Scientist: A helix-borne tyrosine, met by all three binding loops of a nanobody, marks this site on holo-[acyl-carrier-protein] synthase from Candidatus Arthromitus.

The target sequence: MIIGIGCDILEICRVESLLEYKGFLNKYFTDNEIYMFNTQKNKKKYVNKIASNLCVKEAFFKSISSSHKLKNFKFKDVEVLRYEDGRPYLNLLNGLKQLNNNVSITISNERDYVVSFIILEN

The starting nanobody: QVQLVQSGGGLVQAGGSLRLSCAASVRSFSIYDMGWYRQAPGKQRELVADIIMDGSTSYADSGKGRFTISRDNAKNTVYLQMNRLKPEDTAVYYCHALFIKDTEGDAWGQGTQVTVSS

Predicted starting complex, target first:
Amino acid sequence: MIIGIGCDILEICRVESLLEYKGFLNKYFTDNEIYMFNTQKNKKKYVNKIASNLCVKEAFFKSISSSHKLKNFKFKDVEVLRYEDGRPYLNLLNGLKQLNNNVSITISNERDYVVSFIILEN
Amino acid sequence: QVQLVQSGGGLVQAGGSLRLSCAASVRSFSIYDMGWYRQAPGKQRELVADIIMDGSTSYADSGKGRFTISRDNAKNTVYLQMNRLKPEDTAVYYCHALFIKDTEGDAWGQGTQVTVSS
């Protein structure tokens, strides 16, 4: 049964502006995510991956926003990673661990934008 | 368009405390990253502390252990509690609001003078 749905859209060039703020990456992303960003082949892929992960974290927050039990949600509790074939998945940490295996995500890119969808099930 | 109104500055003796307040006129304050910056005469504006929308905080070394940033989303207000003030803390303090998804969300308060006398 679907218990939550989240969607978010993000303009990719916004990430370039955000990277100018000191400590942006370390505030929003885990060390594992930052490592993944740093393995991208070029700046365009680097920026796109950051935008995609941020978009997914925002969509996840929307999918659970009706629950007061999750008021302590932190962006770093939501780790967005990739399988070898490129499919995204979430690694939910700390107080969110119980939602692992109950979340499905997808990401779509257009030249200037990224969109993400999240479905929570029980 | 975010409007930020600051209060709480003034003159204080070294070792004293001040609490700066910044009220935002926005509908969805909780989605903004809030921060405090300062600028001393002849110096560049520098980050003092920030608090992102999930409540995570960070502090510049200059205020480490003495300054505390907090937010009250119900009152659309961010605070900077400054303890054990030093003359080196004398500056104009600026409130800053950033909506990470939109370049139009970047806004600054009018500034408030903090003067710490020895």
């Amino acid at each position: 049964m679907i218990i939550g749905i989240g969607c978010d859209i993000l303009e990719i060039c916004r990430v370039e502006s955000l990277l100018e703020y000191k400590g942006f990456l370390n505030k929003y992303f885990t060390d594992n995510e930052i490592y993944m960003f740093n393995t991208q082949k070029n700046k365009k892929k680097y920026v796109n991956k950051i935008a995609s992960n941020l978009c997914v974290k925002e969509a996840f927050f929307k999918s659970i926003s009706s629950s007061h039990k999750l008021k302590n949600f932190k962006f770093k509790d939501v780790e967005v990673l990739r399988y070898e074939d490129g499919r995204p998945y979430l690694n939910l940490l700390n107080g969110l661990k119980q939602l692992n295996n109950n979340v499905s995500i997808t990401i779509s890119n257009e030249r200037d934008y990224v969109v993400s969808f999240i479905i929570l099930e029980n | 368009q975010v409007q930020l109104v600051q209060s709480g500055g003034g003159l204080v003796q070294a070792g004293g405390s001040l609490r700066l307040s910044c009220a935002a006129s926005v509908r969805s304050f909780s989605i903004y990253d809030m921060g405090w910056y300062r600028q001393a005469p002849g110096k560049q504006r520098e980050l003092v502390a920030d608090i992102i929308m999930d409540g995570s905080t960070s502090y510049a070394d200059s205020g480490k252990g003495r300054f505390t940033i907090s937010r009250d989303n119900a009152k659309n207000t961010v605070y900077l509690q400054m303890n054990r003030l030093k003359p080196e803390d004398t500056a104009v303090y600026y409130c800053h609001a950033l909506f990470i998804k939109d370049t139009e969300g970047d806004a600054w308060g009018q500034g408030t003078q903090v003067t710490v006398s020895s």

Colleague: Every structure here, and every gain, loss or tie in binding, is computed rather than measured. Each variant is built on the incumbent, the best design so far, and compared with it.

Scientist: In the binder, G55 grazes target K74, the F99 backbone hydrogen-bonds to target R14, and K101 forms a salt bridge with target D8. What is the expected binding outcome of G55V, F99Y and K101G?

Colleague: Probably greatly diminished binding. No reliable pose emerges. Losing the lysine's charge pairing may contribute, but the mutations aren't separated.

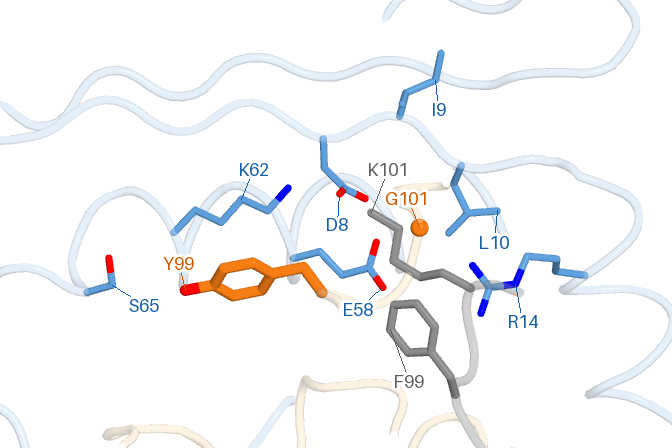
K101G and F99Y near target D8 and R14, with old side chains gray, new ones orange and target residues blue. The close-ups each come from a single predicted structure, whose polar contacts are dashed; the description keeps to bonds found in a majority of the models.

Scientist: Binder I100, in CDR3, rests against target L18, Y28 and L54. Does I100V favour binding or disfavour it?

Colleague: Disfavours it, by prediction, and the pose is uncertain. Valine is one carbon smaller and may underfill this hydrophobic patch.

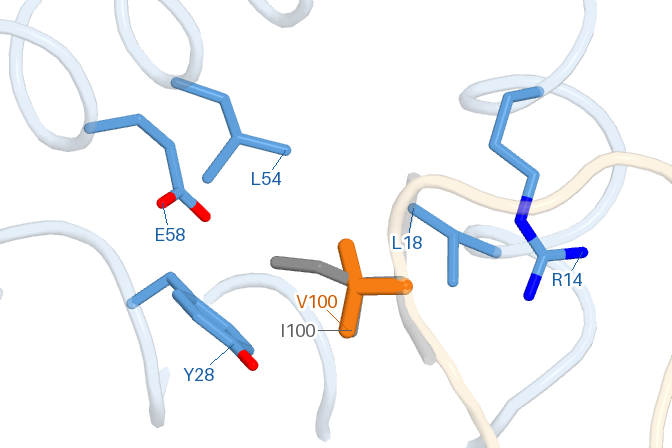
I100V beside target L18, Y28 and L54.

Scientist: Binder D54, in CDR2, hydrogen-bonds with target K74 and F75, while the F99 and I100 backbones engage target R14. Give me a call on D54S, F99W and I100L: keep, cut, or indifferent?

Colleague: Cut; predicted binding worsens sharply. Without a dependable pose, the cause stays open.

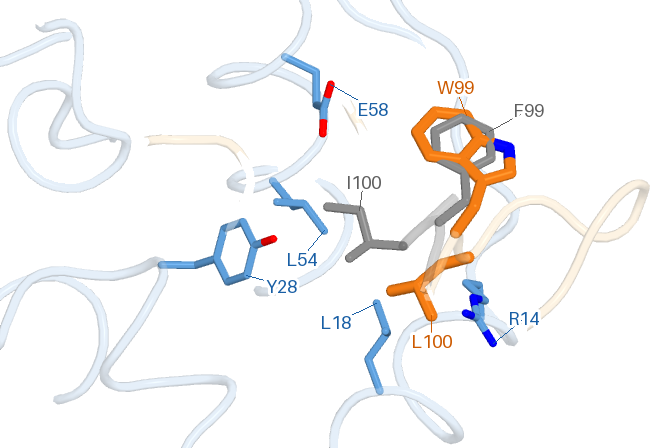
I100L and F99W laid onto the earlier pose, near target R14 and Y28.

Scientist: Binder I31 has no steady partner, M53 leans on target F75, and S58 brushes target K27. Is the I31S, M53I, S58N variant a poorer binder than the incumbent?

Colleague: No, it is predicted to bind better, and all three carry forward. Their contacts look much the same, and binder K101 leaves target L10, so the contacts don't explain the gain.

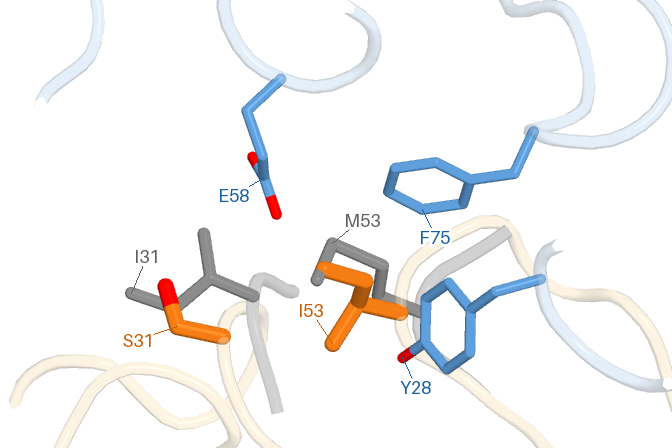
M53I and I31S with target Y28, E58 and F75.

Scientist: Binder I52, in CDR2, lies against target K27 and Y28. What is the expected outcome of I52V?

Colleague: Probably diminished binding. Valine keeps both partners, but its shorter side chain may fit them less snugly.

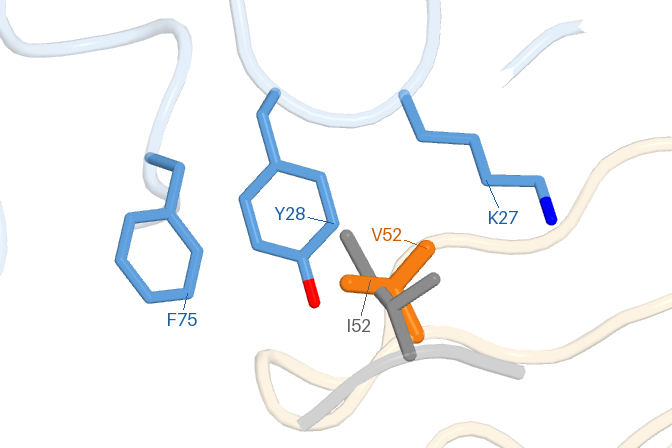
I52V beside target K27 and Y28.

Scientist: Binder I100 touches target L18 and Y28; T103 skims target E11 and R14, and G105 skims target R14 and Y21. Do I100E, T103Y and G105E favour binding or disfavour it?

Colleague: They strongly disfavour it in the prediction, leaving no trustworthy pose. Burying glutamate's charge in a hydrophobic patch is one plausible cause.

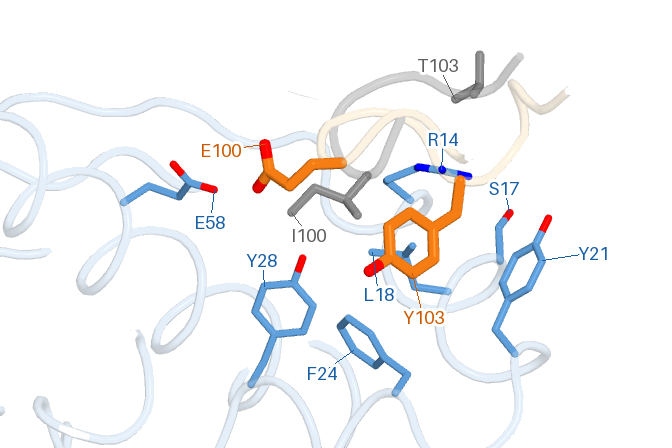
T103Y and I100E laid onto the earlier pose, near target R14, L18 and Y28.

Scientist: Binder L98, in CDR3, sits against target Y21. Your call on L98R: keep, cut, or indifferent?

Colleague: Cut; modelled binding worsens. Arginine reaches target L18 and Y21 but brings positive charge near target K27, so repulsion may outweigh the added contact.

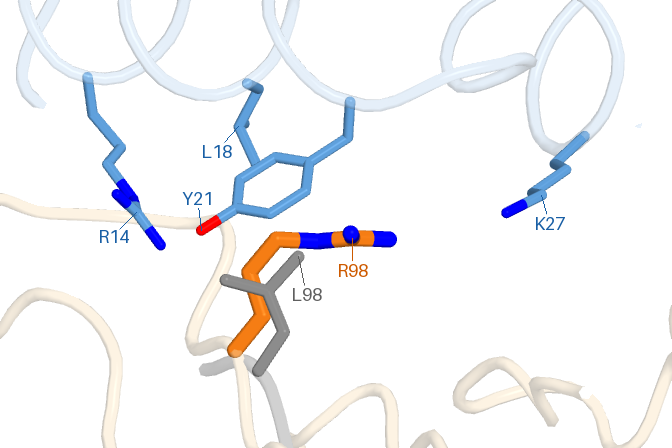
L98R among target L18, Y21 and K27.

Scientist: Binder I53 touches target F75, and D106 hydrogen-bonds to target Y21. Is the I53R, D106E variant a poorer binder than the incumbent?

Colleague: No, a better one by prediction, and it takes over. Both contacts persist, and R53 adds a salt bridge to target E58. That pairing may help, though the longer acid at 106 could too.

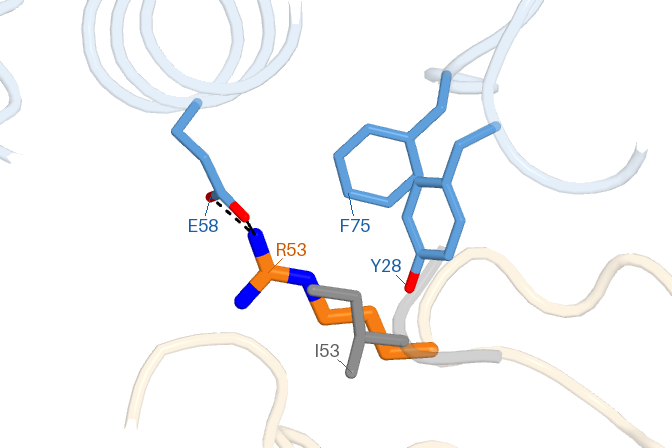
I53R with target Y28, E58 and F75.

Scientist: Binder F99 meets target R14 through a backbone hydrogen bond. What is the expected outcome of F99N?

Colleague: Probably improved binding, so it carries forward. N99 makes no steady target contact, but neighbouring I100 regains target L54. The benefit may be indirect, through how CDR3 settles.

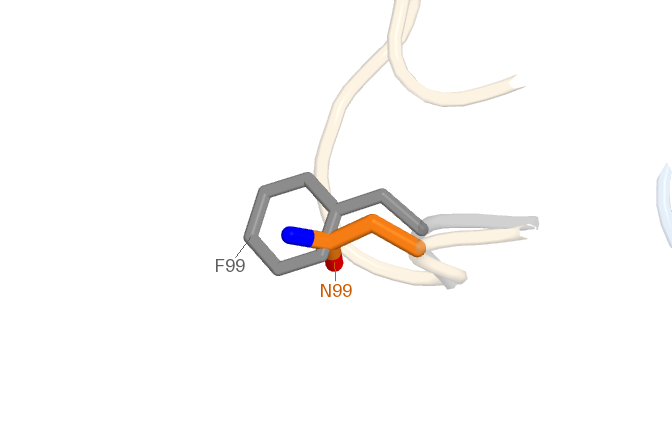
F99N, with no target residue close enough to draw.

Scientist: Binder D54 holds the target loop at K74 and F75, and H96 touches target Y21. Do D54G and H96Y favour binding or disfavour it?

Colleague: Disfavour it heavily, as modelled. G54 only grazes target F73, Y96 only grazes target K27, and binder D33 and R53 lose contacts with target Y28. Losing the hydrogen bonds to that loop may loosen CDR2, though the tyrosine could share the blame.

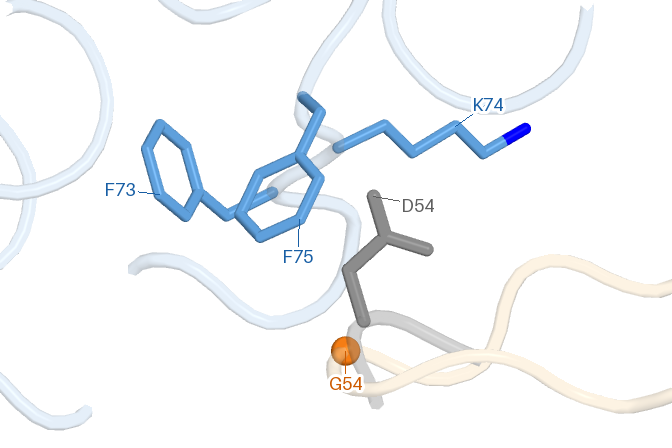
D54G beside target F73, K74 and F75.

Scientist: Binder L98 contacts target Y21, and I100 contacts target L18, Y28 and L54. Keep, cut, or indifferent on L98F with I100L?

Colleague: Cut; expected binding falls steeply. F98 trades target Y21 for R14 and L18, while L100 leaves target Y28 and reaches L10. Binder D33 and R53 also lose contacts with Y28, suggesting that the new packing cannot replace a hold on the tyrosines.

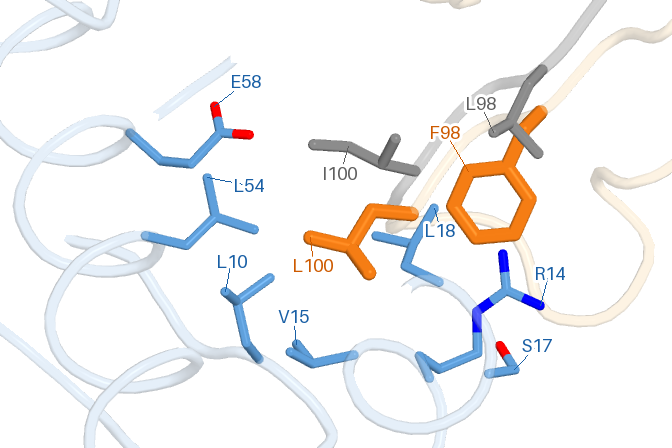
I100L and L98F among target L10, R14, L18 and L54.

Scientist: Binder I52 lies on target K27 and Y28, R53 pairs with target E58, and H96 meets target Y21. Is the I52F, R53L, H96V variant a poorer binder?

Colleague: Yes, far poorer by prediction, with no settled pose. Phenylalanine may crowd position 52, and leucine cannot form the salt bridge, but neither effect is isolated.

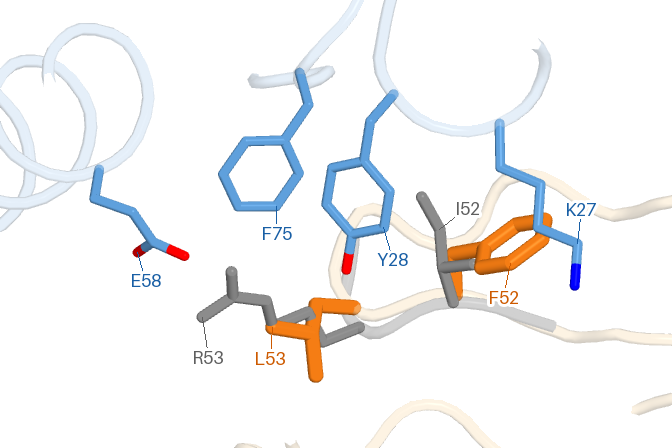
I52F and R53L laid onto the earlier pose, near target K27, Y28 and E58.

Scientist: Binder D102, in CDR3, only brushes target R14. What outcome is expected for D102Y?

Colleague: Probably unchanged binding, so the incumbent stays. Y102 gains a backbone hydrogen bond to R14, while binder K101 loses its packing against target E58; these may cancel.

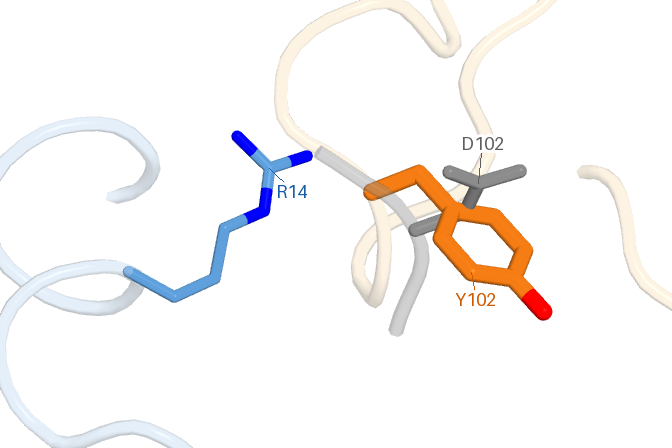
D102Y beside target R14.

Scientist: Binder S56 skims target K74, K101 pairs with target D8, and E106 hydrogen-bonds to target Y21. Do S56W, K101D and E106W favour binding or disfavour it?

Colleague: They are predicted to disfavour it greatly, and the pose is unresolved. Aspartate may be repelled by target D8 and E58, and the tryptophans may not fit.

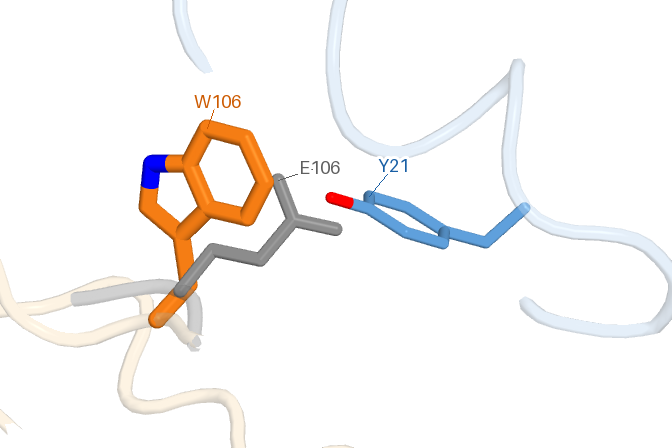
E106W laid onto the earlier pose, beside target Y21.

Scientist: Binder R53 engages target Y28, E58 and F75, T103 grazes target R14, and E106 bonds to target Y21. Give me a call on R53I, T103I and E106D.

Colleague: Keep; computed binding improves, even with positions 53 and 106 reverting. I53 rests on target Y28 and F75, I103 on target C13 and R14, and D106 makes a backbone hydrogen bond with Y21. Binder I100 shifts from target L54 to F24, and K101 loses its bridge to target D8. Added nonpolar contact at 103 may help, but much moves together.

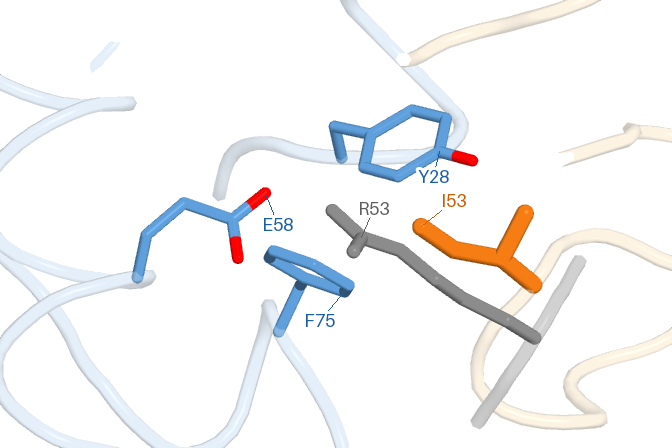
R53I with target Y28, E58 and F75.

Scientist: Binder D33, in CDR1, hydrogen-bonds to target Y28, I103 covers target C13 and R14, and D106 holds target Y21. Is the D33W, I103W, D106W variant poorer than the incumbent?

Colleague: Yes, a much poorer predicted binder, lacking a credible pose. The large rings may not fit where smaller residues already meet the target.

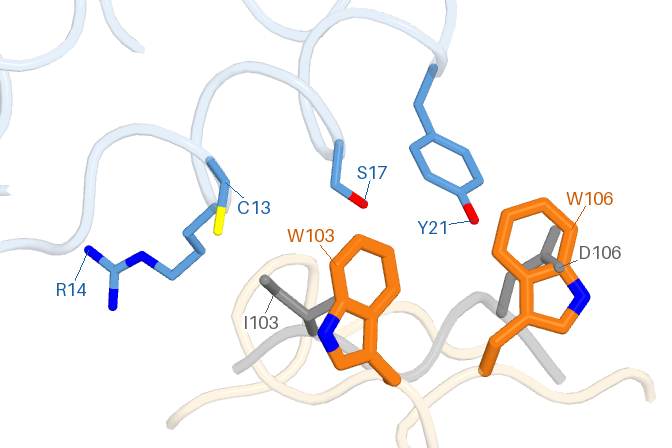
D106W and I103W laid onto the earlier pose, near target C13, R14 and Y21.

Scientist: Binder S56 lightly touches target K74, and I100 nestles against target F24 and Y28. What is the expected outcome of S56T with I100F?

Colleague: Probably diminished binding. T56 still grazes K74. F100 reaches target L18, Y28, L54, E58 and F75 but leaves F24, and binder I53 loses Y28. The ring may displace its neighbours, so broader contact needn't mean a better fit.

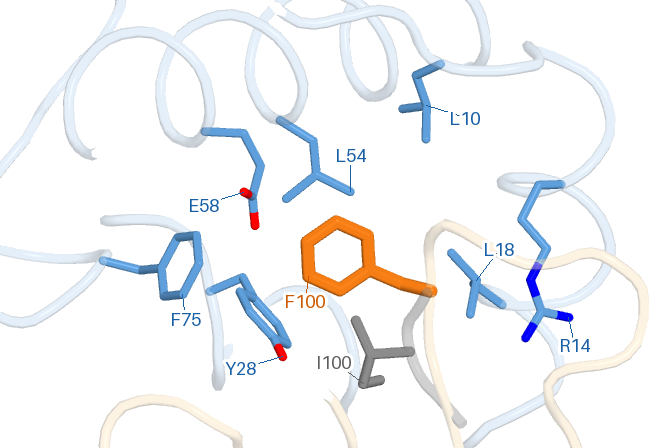
I100F among target L18, Y28, L54 and F75.

Scientist: With binder I100 on target F24 and Y28, and I103 on target C13 and R14, do I100V and I103E favour binding or disfavour it?

Colleague: Disfavour it, in the model. V100 swaps target F24 for L54; E103 loses C13 and touches R14 without a salt bridge. Poorer hydrophobic fit is plausible, consistent with I100V alone.

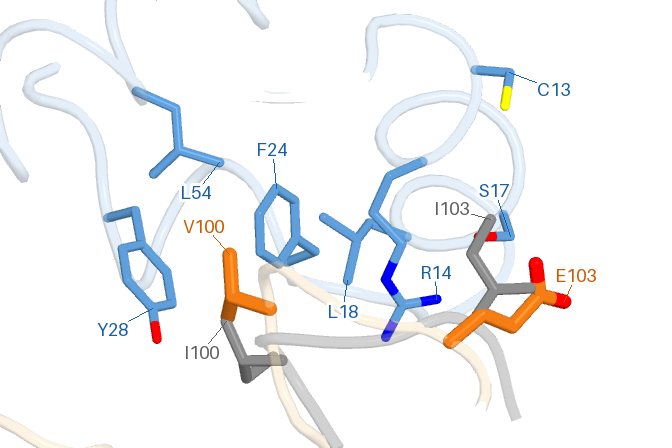
I100V and I103E near target C13, R14, F24 and Y28.

Scientist: Which design comes out best overall?

Colleague: The one carrying I31S, M53I, S58N, F99N and T103I. It has a confidently modelled interface and is predicted to bind far better than the start.

Its sequence: QVQLVQSGGGLVQAGGSLRLSCAASVRSFSSYDMGWYRQAPGKQRELVADIIIDGSTNYADSGKGRFTISRDNAKNTVYLQMNRLKPEDTAVYYCHALNIKDIEGDAWGQGTQVTVSS

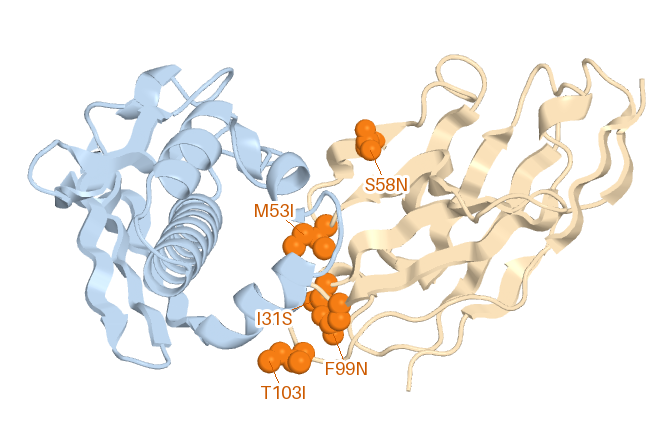
The whole final complex, target pale blue and binder pale orange, with side chains that differ from the start as orange spheres.

Scientist: So what does this target want from a binder?

Colleague: The predictions favour branched aliphatic side chains: binder I52, I53 and I100 around target Y28, L98 against target L18 and Y21, and I103 over target C13 and R14. Single mutations support 52, 98 and 100; the evidence for 53 and 103 comes from combinations, and 53 also accommodates arginine.

Polar contacts complete the modelled interface. Binder D33 hydrogen-bonds to target Y28, D54 to target K74 and F75, and D106 to target Y21, while binder D50 and K101 pair with target K27 and E58 respectively. At binder position 99, asparagine is favoured over phenylalanine.

The predictions argue against shortening 52 or 100 to valine, or placing positive charge at 98. Less certainly, since these came in combinations, they discourage other replacements at 100, removing D54 or K101, and crowding the interface with bulky aromatics.